Biochemist: What surface does the binder cover on this bacterial DUF5655 domain-containing protein?

The target sequence: MLRDRPPAVIEVYRAIESFINNLGKVETVARDRYVLFRSRRIFVDLSIMQDAVRLVIHLGRRVDNPAFIKIVADSKQVSHVVKITSLAEVKQFEPLLTEAYTFSLG

The starting binder: DEEEIFKRAFKIIKNLVAENGDEDDEKSFEEKIYDQFVLYLEYLGIQISPDKQKSIFKSIFNYLISQ

In silico complex, binder last:
């Protein structure tokens, strides 16, 4: 249920969701406050928080970006966590979302 | 064997807890980690029954959050 979040945050959440769903054949596990995007593997975890949208982007490499608040690596992937609040930030991360999808196919 | 499965599950869940430690909703936090654990096992081809998935998850998750 997203209706208890600020409209601006909901707008960002919906924009990311729309962008990812248009990358190709994407499966989802959707719950009240998050959606997991999967092809062969989960490549994005999209959550709505009180004042921000929280993205986890799973890549095959470490990406150094000061916006990432956490980077967690294992033998199969590197998970990058960012909180965003604007459509400009959505645009900023679109290349990495695309890369994550491509990585999830291989 | 069961010891190896438990070790792999522990590592997966530990990383998911670390990845998600800033969640502001406890219900969503546990549910999301469980969903991701199940799907990651599927991706890795680790076949364990749903009941065992739940049991292993709860044991490890409760241990980790009690730290």
């Amino acid at each position: 249920m997203l209706r208890d979040r600020p409209p601006a945050v909901i707008e960002v959440y919906r924009a990311i969701e729309s962008f990812i769903n248009n990358l190709g054949k994407v499966e989802t596990v959707a719950r009240d406050r998050y959606v997991l995007f999967r092809s062969r593997r989960i490549f994005v975890d999209l959550s709505i928080m009180q004042d921000a949208v929280r993205l986890v982007i799973h890549l095959g490499r470490r990406v150094d970006n000061p916006a990432f608040i956490k980077i967690v690596a294992d033998s199969k992937q590197v998970s990058h966590v960012v909180k965003i609040t604007s459509l400009a930030e959505v645009k900023q991360f679109e290349p990495l979302l695309t890369e994550a999808y491509t990585f999830s196919l291989g | 064997d069961e010891e190896e499965i438990f070790k792999r599950a522990f590592k997966i869940i530990k990383n998911l807890v670390a990845e998600n430690g800033d969640e502001d909703d406890e219900k969503s936090f546990e549910e999301k980690i469980y969903d991701q654990f199940v799907l990651y096992l599927e991706y890795l081809g680790i076949q364990i029954s749903p009941d065992k998935q739940k049991s292993i998850f709860k044991s490890i998750f409760n241990y980790l959050i009690s730290q």

Structural biologist: Mostly strands, with neighbouring loops, where arginines and lysines mingle with hydrophobic side chains. The helical, 67-residue binder meets them through its first two helices and connecting loop. Structures and outcomes alike come from computer prediction, not experiment.

Biochemist: First come binder aspartate 22 to alanine and glutamate 31 to aspartate. Asp22 salt-bridges target Arg54, Lys70 and Lys83; Glu31 contacts target Arg31 and Tyr34. Does this cost us binding?

Structural biologist: Yes, predicted binding drops. Ala22 touches nothing steadily and Asp31 only grazes Tyr34, so lost charge pairing is the likely cause.

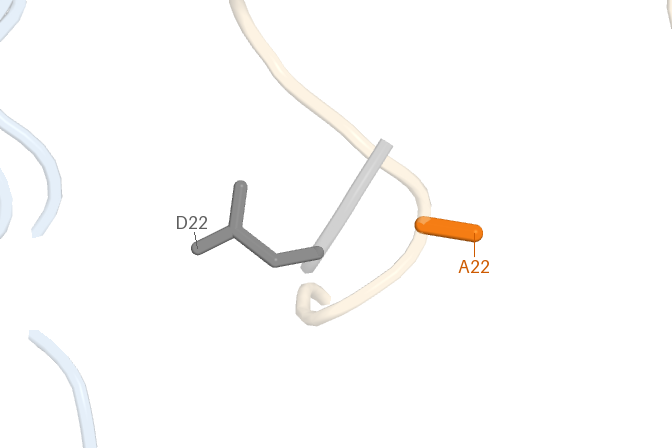
Aspartate 22 to alanine, old binder overlaid on the new pose; close-ups show old side chains gray, new ones orange and target residues, where near enough, blue. Dashes in these pictures mark polar contacts in a single prediction; the description keeps to bonds found in a majority of the models.

Biochemist: Do aspartate 25 to serine and aspartate 35 to serine strengthen the hold? Asp25 brushes target Arg33; Asp35 bonds to target Arg31 and Tyr34.

Structural biologist: No, predicted binding is far weaker, with no reliable placement. Removing acids that face arginines may explain it.

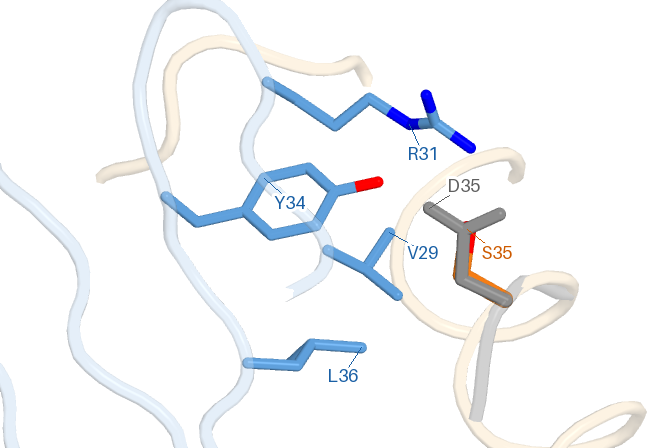
Aspartate 35 to serine on the earlier pose, with target Arg31 and Tyr34.

Biochemist: Tell me if glutamate 19 to isoleucine, glutamate 30 to arginine and lysine 32 to leucine compromise binding. Glu19 lies against target Val56 and Ser79, near Asp45; Glu30 is free; Lys32 contacts target Tyr34, Leu36, Asp45 and Ser47.

Structural biologist: No, predicted binding is about unchanged, so the start remains the working design. Ile19 adds target Val72, while Leu32 keeps only Tyr34; gain and loss may cancel.

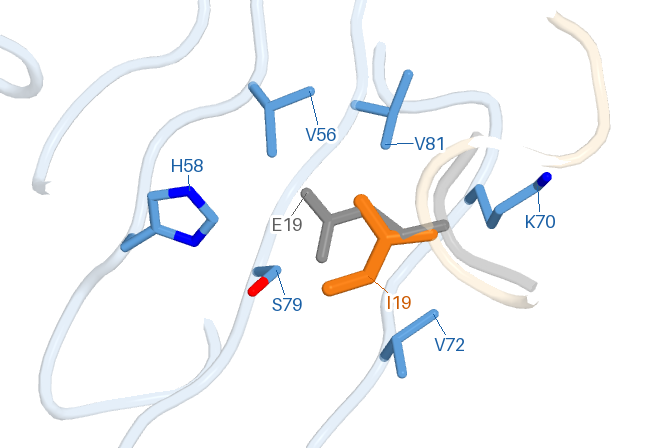
Glutamate 19 to isoleucine, with target Val56, Val72 and Ser79.

Biochemist: Aspartate 22 to leucine and glutamate 42 to leucine replace Asp22's bridges and Glu42's to target Arg38. True or false: this variant binds less tightly.

Structural biologist: True, far less in the prediction. The binder shifts and neither leucine finds a partner, suggesting that these basic sites favor acids.

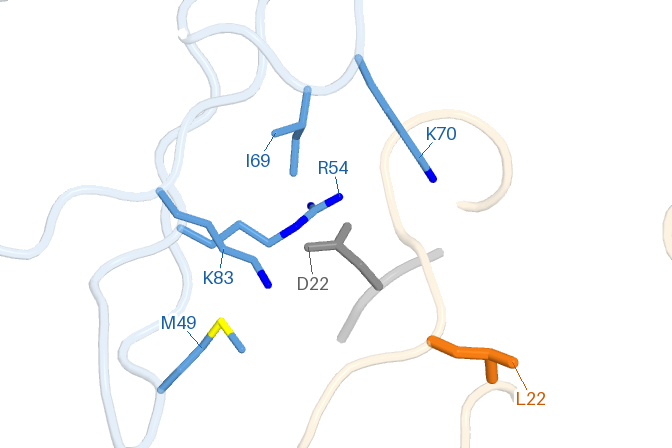
Aspartate 22 to leucine, with target Arg54, Lys70 and Lys83.

Biochemist: Do alanine 18 to leucine and tyrosine 40 to leucine cost anything? Ala18's backbone hydrogen-bonds to target Lys70; Tyr40 skims target Asp74, Lys76 and Gln77.

Structural biologist: Yes, a great deal of predicted binding, and the placement becomes uncertain. Leu18 might crowd the backbone pairing, but the contacts don't settle it.

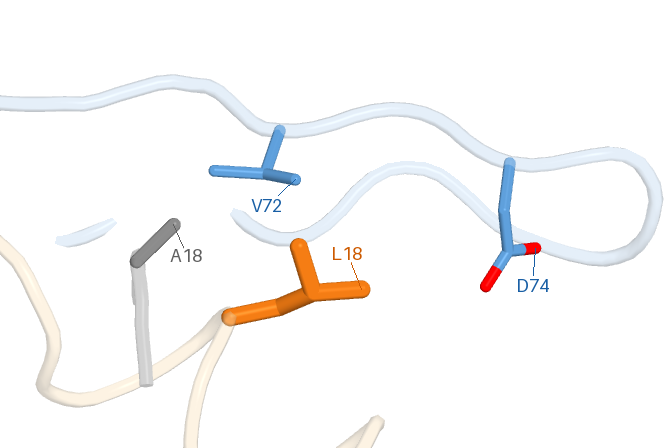
Alanine 18 to leucine, with target Val72 and Asp74.

Biochemist: Do glutamate 23 to isoleucine and lysine 32 to isoleucine tighten the grip? Glu23 grazes target Ser47 and Arg54; Lys32 pairs with Asp45 but also neighbours Arg54.

Structural biologist: Yes, predicted binding strengthens, and this becomes the working design. Ile23 rests against Arg54, and Ile32 against target Tyr34 and Leu36. Hydrophobic contact and relieved repulsion plausibly outweigh the lost bridge.

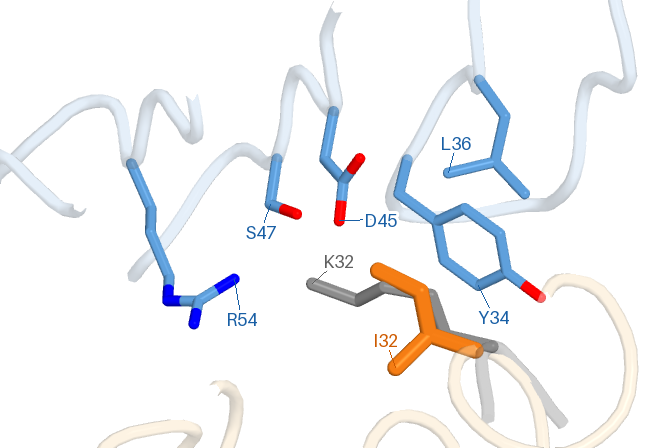
Lysine 32 to isoleucine, with target Tyr34, Leu36, Asp45 and Arg54.

Biochemist: Tell me whether isoleucine 23 to tyrosine, aspartate 35 to threonine and tyrosine 43 to phenylalanine compromise binding. The originals touch target Arg54, Arg31 with Tyr34, and Arg40 with Arg41, respectively.

Structural biologist: Yes, severely in the model, leaving no dependable arrangement. Losing Asp35 is again a suspect, though not isolated.

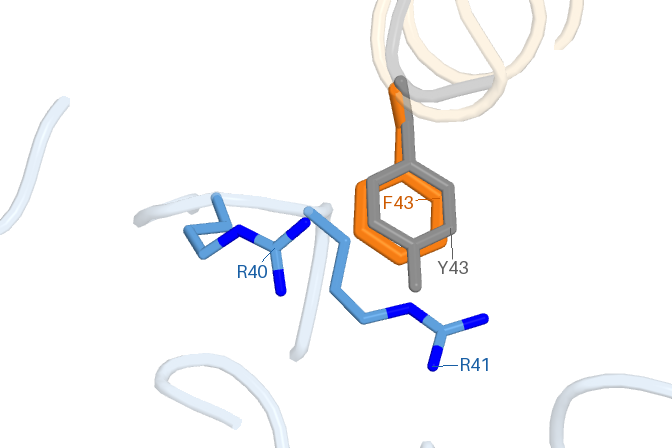
Tyrosine 43 to phenylalanine on the earlier pose, with target Arg40 and Arg41.

Biochemist: Next, alanine 18 to aspartate, isoleucine 32 to threonine and tyrosine 43 to phenylalanine, at target Lys70, Tyr34 with Leu36, and Arg40 with Arg41. True or false: binding loosens.

Structural biologist: True, predicted binding falls sharply. The binder moves, Thr32 disengages, and Phe43 settles around target Val29 and Arg38. Asp18 keeps the backbone bond, but the new packing apparently cannot replace the old.

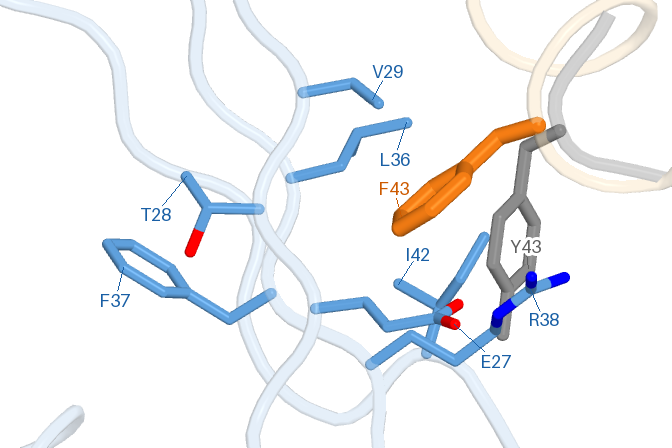
Tyrosine 43 to phenylalanine, old binder overlaid on the new pose, with target Val29, Leu36 and Arg38.

Biochemist: Is there a cost to glutamate 19 to isoleucine, isoleucine 33 to alanine and tyrosine 40 to asparagine? Glu19 still neighbours target Asp45, Ile33 has no target partner, and Tyr40 touches target Lys76.

Structural biologist: No, predicted binding gains, and all three enter the working design. Ile19 nestles among target Val56, Val72 and Ser79, its backbone bonding to Arg54 and Lys70; the others make no steady contact. Swapping a repelled acid for hydrophobic packing probably helps, though credit is shared.

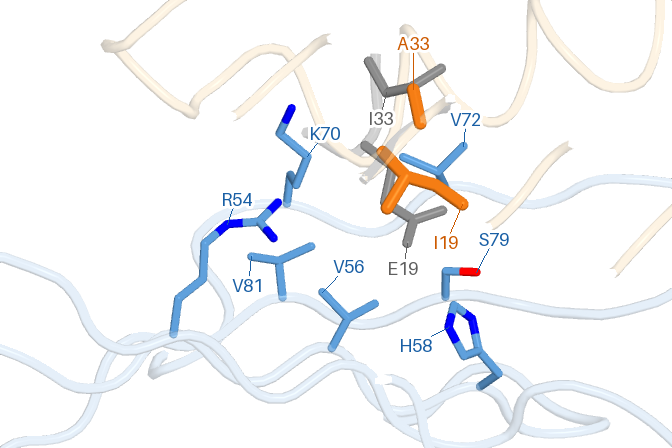
Glutamate 19 to isoleucine and isoleucine 33 to alanine, with target Val56, Val72 and Ser79.

Biochemist: Do aspartate 22 to lysine and isoleucine 32 to glutamate strengthen the hold? Asp22 bridges target Arg54 and Lys70; Ile32 covers target Tyr34 and Leu36.

Structural biologist: No, modelled binding is much weaker. Lys22 loses the bridges and Glu32 approaches target Asp45, so both charges look mismatched.

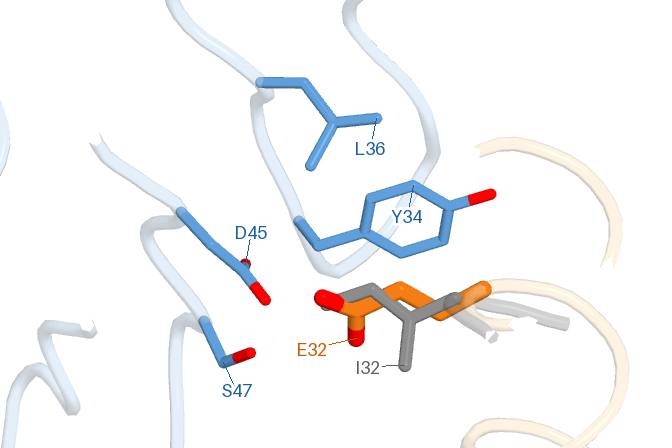
Isoleucine 32 to glutamate, with target Tyr34, Leu36 and Asp45.

Biochemist: Tell me if alanine 18 to lysine, glutamine 36 to glutamate and leucine 39 to phenylalanine compromise binding. Ala18 meets target Lys70 and Val72; Gln36, Leu36, Ile42 and Asp45; Leu39, Val29, Arg38 and Ile42.

Structural biologist: Yes, predicted binding suffers. Lys18 and Phe39 keep those partners, but Glu36 trades a hydrogen bond to Asp45 for like-charge proximity, the likeliest cause.

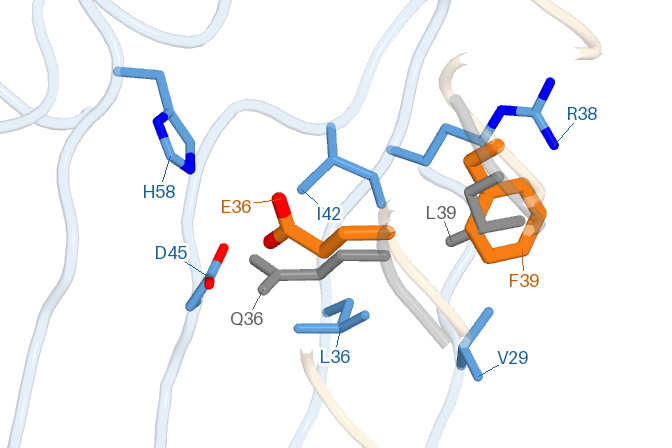
Glutamine 36 to glutamate and leucine 39 to phenylalanine, with target Val29, Ile42 and Asp45.

Biochemist: Take isoleucine 19 to tyrosine, aspartate 22 to leucine and tyrosine 43 to glutamate, at the target's valine patch, Arg54 with Lys70, and Arg40 with Arg41. True or false: binding is less tight.

Structural biologist: True, by a wide predicted margin, with no trustworthy placement. Changing several anchors together obscures the cause.

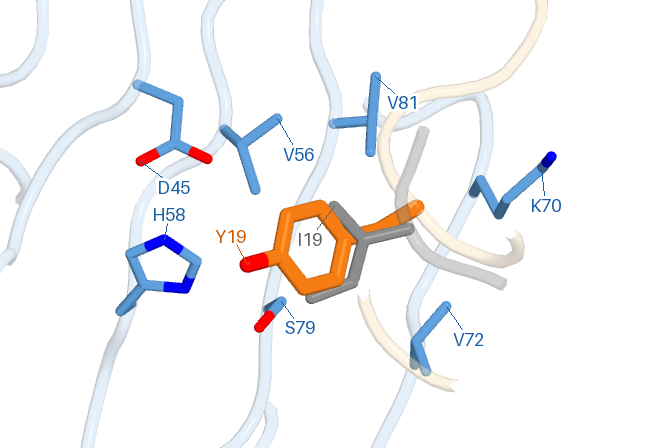
Isoleucine 19 to tyrosine, with target Val56, Val72 and Ser79.

Biochemist: Do lysine 7 to arginine, glutamate 31 to aspartate and isoleucine 65 to methionine cost us? Only Glu31 contacts the target, through a backbone bond to Tyr34.

Structural biologist: No, predicted binding holds, though nothing is adopted. Asp31 keeps that bond, hinting that the first round's loss owed more to Asp22.

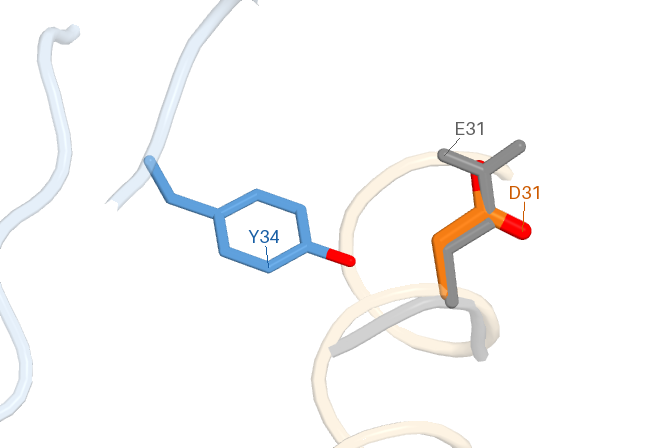
Glutamate 31 to aspartate, with target Tyr34.

Biochemist: Do glutamate 31 to tyrosine and glutamine 36 to tryptophan improve the hold? Those residues hydrogen-bond to target Tyr34 and Asp45, respectively.

Structural biologist: No, computed binding weakens greatly. Tyr31 adds packing on Tyr34, but Trp36 abandons Asp45 and Leu36, reaching target His58. Its bulk may disturb neighbouring contacts.

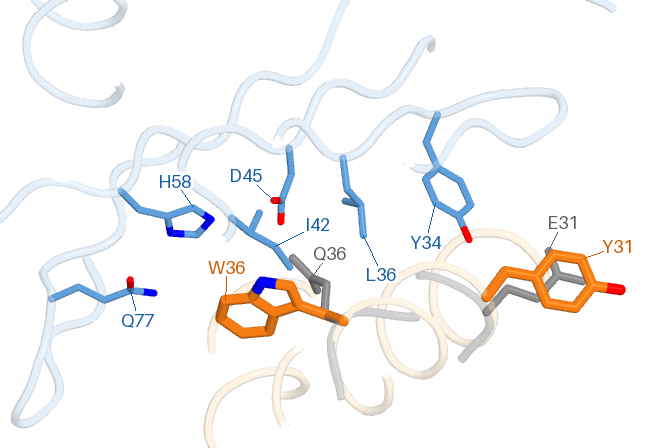
Glutamine 36 to tryptophan and glutamate 31 to tyrosine, with target Tyr34, Asp45 and His58.

Biochemist: Tell me whether alanine 18 to tryptophan and aspartate 35 to tryptophan compromise binding. Ala18 touches target Lys70 and Val72; Asp35, Arg31 and Tyr34.

Structural biologist: Yes, heavily in the prediction. Trp18 keeps its partners, while Trp35 exchanges polar bonds for packing on target Val29 and Leu36, probably a poor trade.

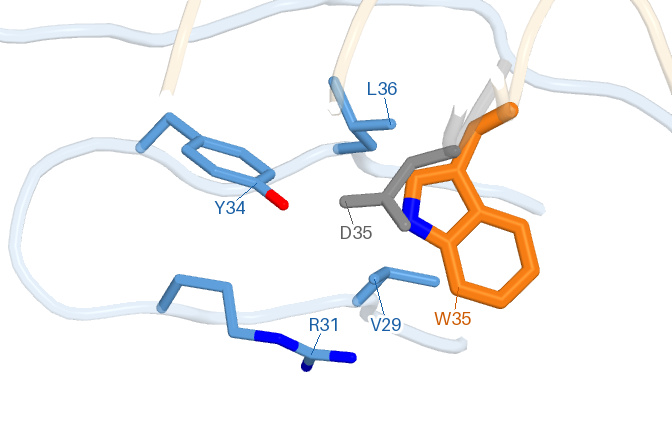
Aspartate 35 to tryptophan, with target Val29, Arg31, Tyr34 and Leu36.

Biochemist: Serine 28 to leucine and glutamate 30 to arginine replace residues without steady target contacts. True or false: this variant binds less tightly.

Structural biologist: False; it is predicted to bind more tightly and becomes the working design. Leu28 lies against target Arg33 and Tyr34, and binder Asp25 now bridges Arg33. Arg30 stays unpartnered, so leucine is the likelier contributor.

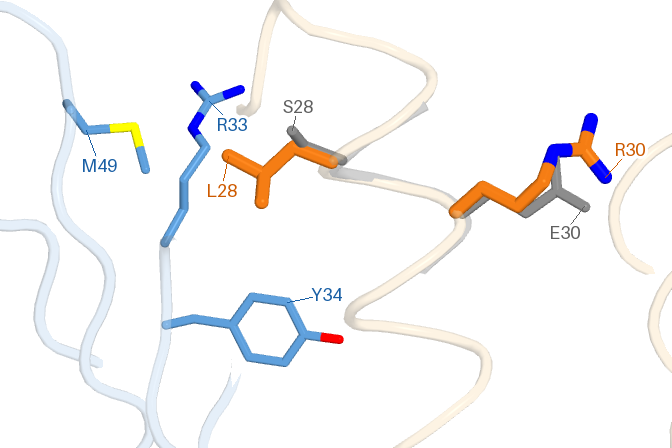
Serine 28 to leucine and glutamate 30 to arginine, with target Arg33 and Tyr34.

Biochemist: Do asparagine 20 to lysine and isoleucine 23 to methionine cost binding? Asn20 hydrogen-bonds to target Arg54, which Ile23 leans against.

Structural biologist: Yes, predicted binding declines. Met23 adds target Met49 and Lys20 bridges Asp45, but repulsion between Lys20 and Arg54 may outweigh both.

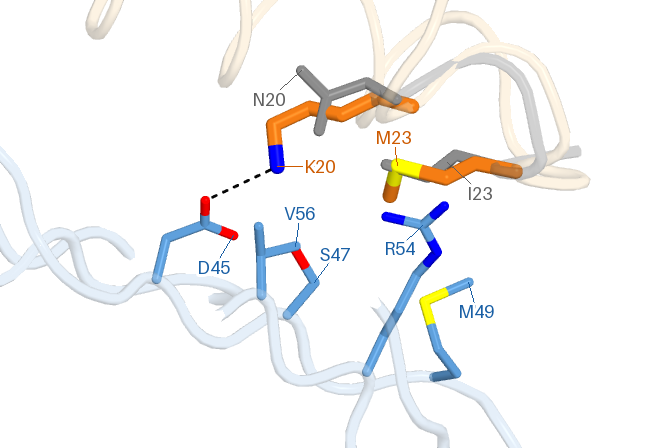
Asparagine 20 to lysine and isoleucine 23 to methionine, with target Asp45, Met49 and Arg54.

Biochemist: Do aspartate 25 to leucine, isoleucine 32 to glutamine and tyrosine 43 to glutamine strengthen binding? The originals engage target Arg33, Tyr34, and Arg40 with Arg41, respectively.

Structural biologist: No, predicted binding is far poorer and the placement unresolved. Giving up a salt bridge and packing together probably explains it.

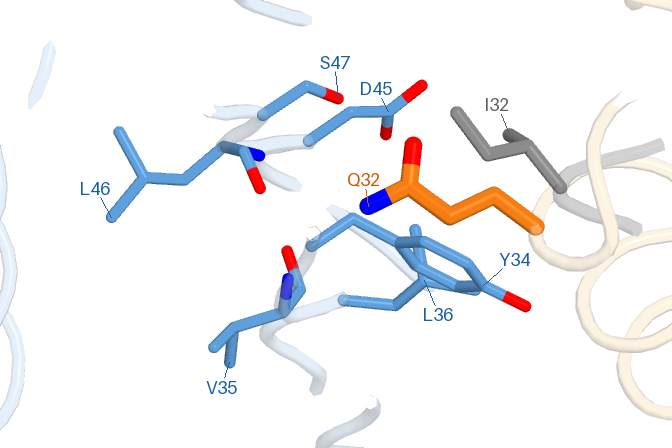
Isoleucine 32 to glutamine on the earlier pose, with target Tyr34, Leu36 and Asp45.

Biochemist: Tell me if leucine 28 to phenylalanine and leucine 44 to glutamate compromise binding. Leu28 covers target Arg33 and Tyr34; Leu44 now touches nothing steadily.

Structural biologist: No, predicted binding stays level, and neither is kept. Phe28 adds target Met49 and Glu44 bridges Lys76, perhaps offset by binder Asn20 losing Arg54.

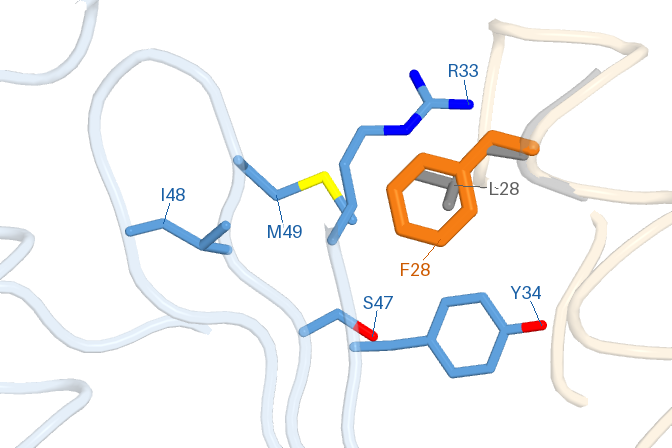
Leucine 28 to phenylalanine, with target Arg33, Tyr34 and Met49.

Biochemist: Which design is best overall?

Structural biologist: The one carrying Ile19, Ile23, Leu28, Arg30, Ile32, Ala33 and Asn40. Its predicted binding far exceeds the start's, with a confidently modelled interface.

Its sequence: DEEEIFKRAFKIIKNLVAINGDIDDEKLFREIAYDQFVLNLEYLGIQISPDKQKSIFKSIFNYLISQ

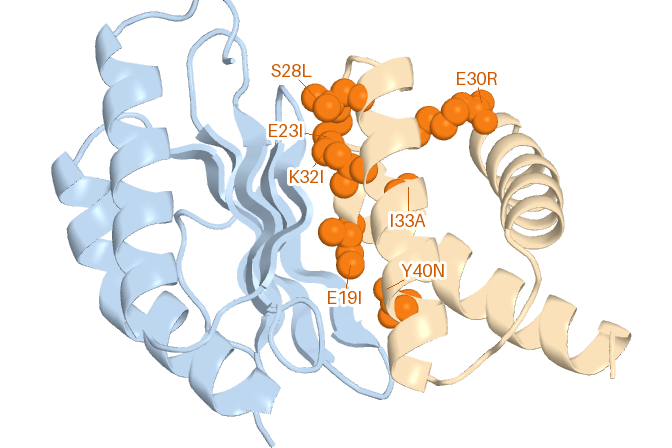
The final complex, target pale blue and binder pale orange, with changed side chains as orange spheres.

Biochemist: So what does this target want?

Structural biologist: The predictions favor hydrophobic packing framed by acids, though grouped substitutions leave individual roles inferred. Binder Ile19 suits target Val56 and Val72, Ile23 suits Arg54, Leu28 and Ile32 suit Tyr34, and Leu39 suits Val29 and Ile42. Keep binder Asp22 against Arg54 and Lys70, Asp25 against Arg33, Asp35 against Arg31, and Glu42 against Arg38. Neutral amides at binder positions 20 and 36 hydrogen-bond to Arg54 and Asp45, while Tyr43 lies along Arg40 and Arg41. Alanine remains the safest choice at binder position 18. Avoid acids near target Asp45, lysines near Arg54, and tryptophans in place of polar anchors.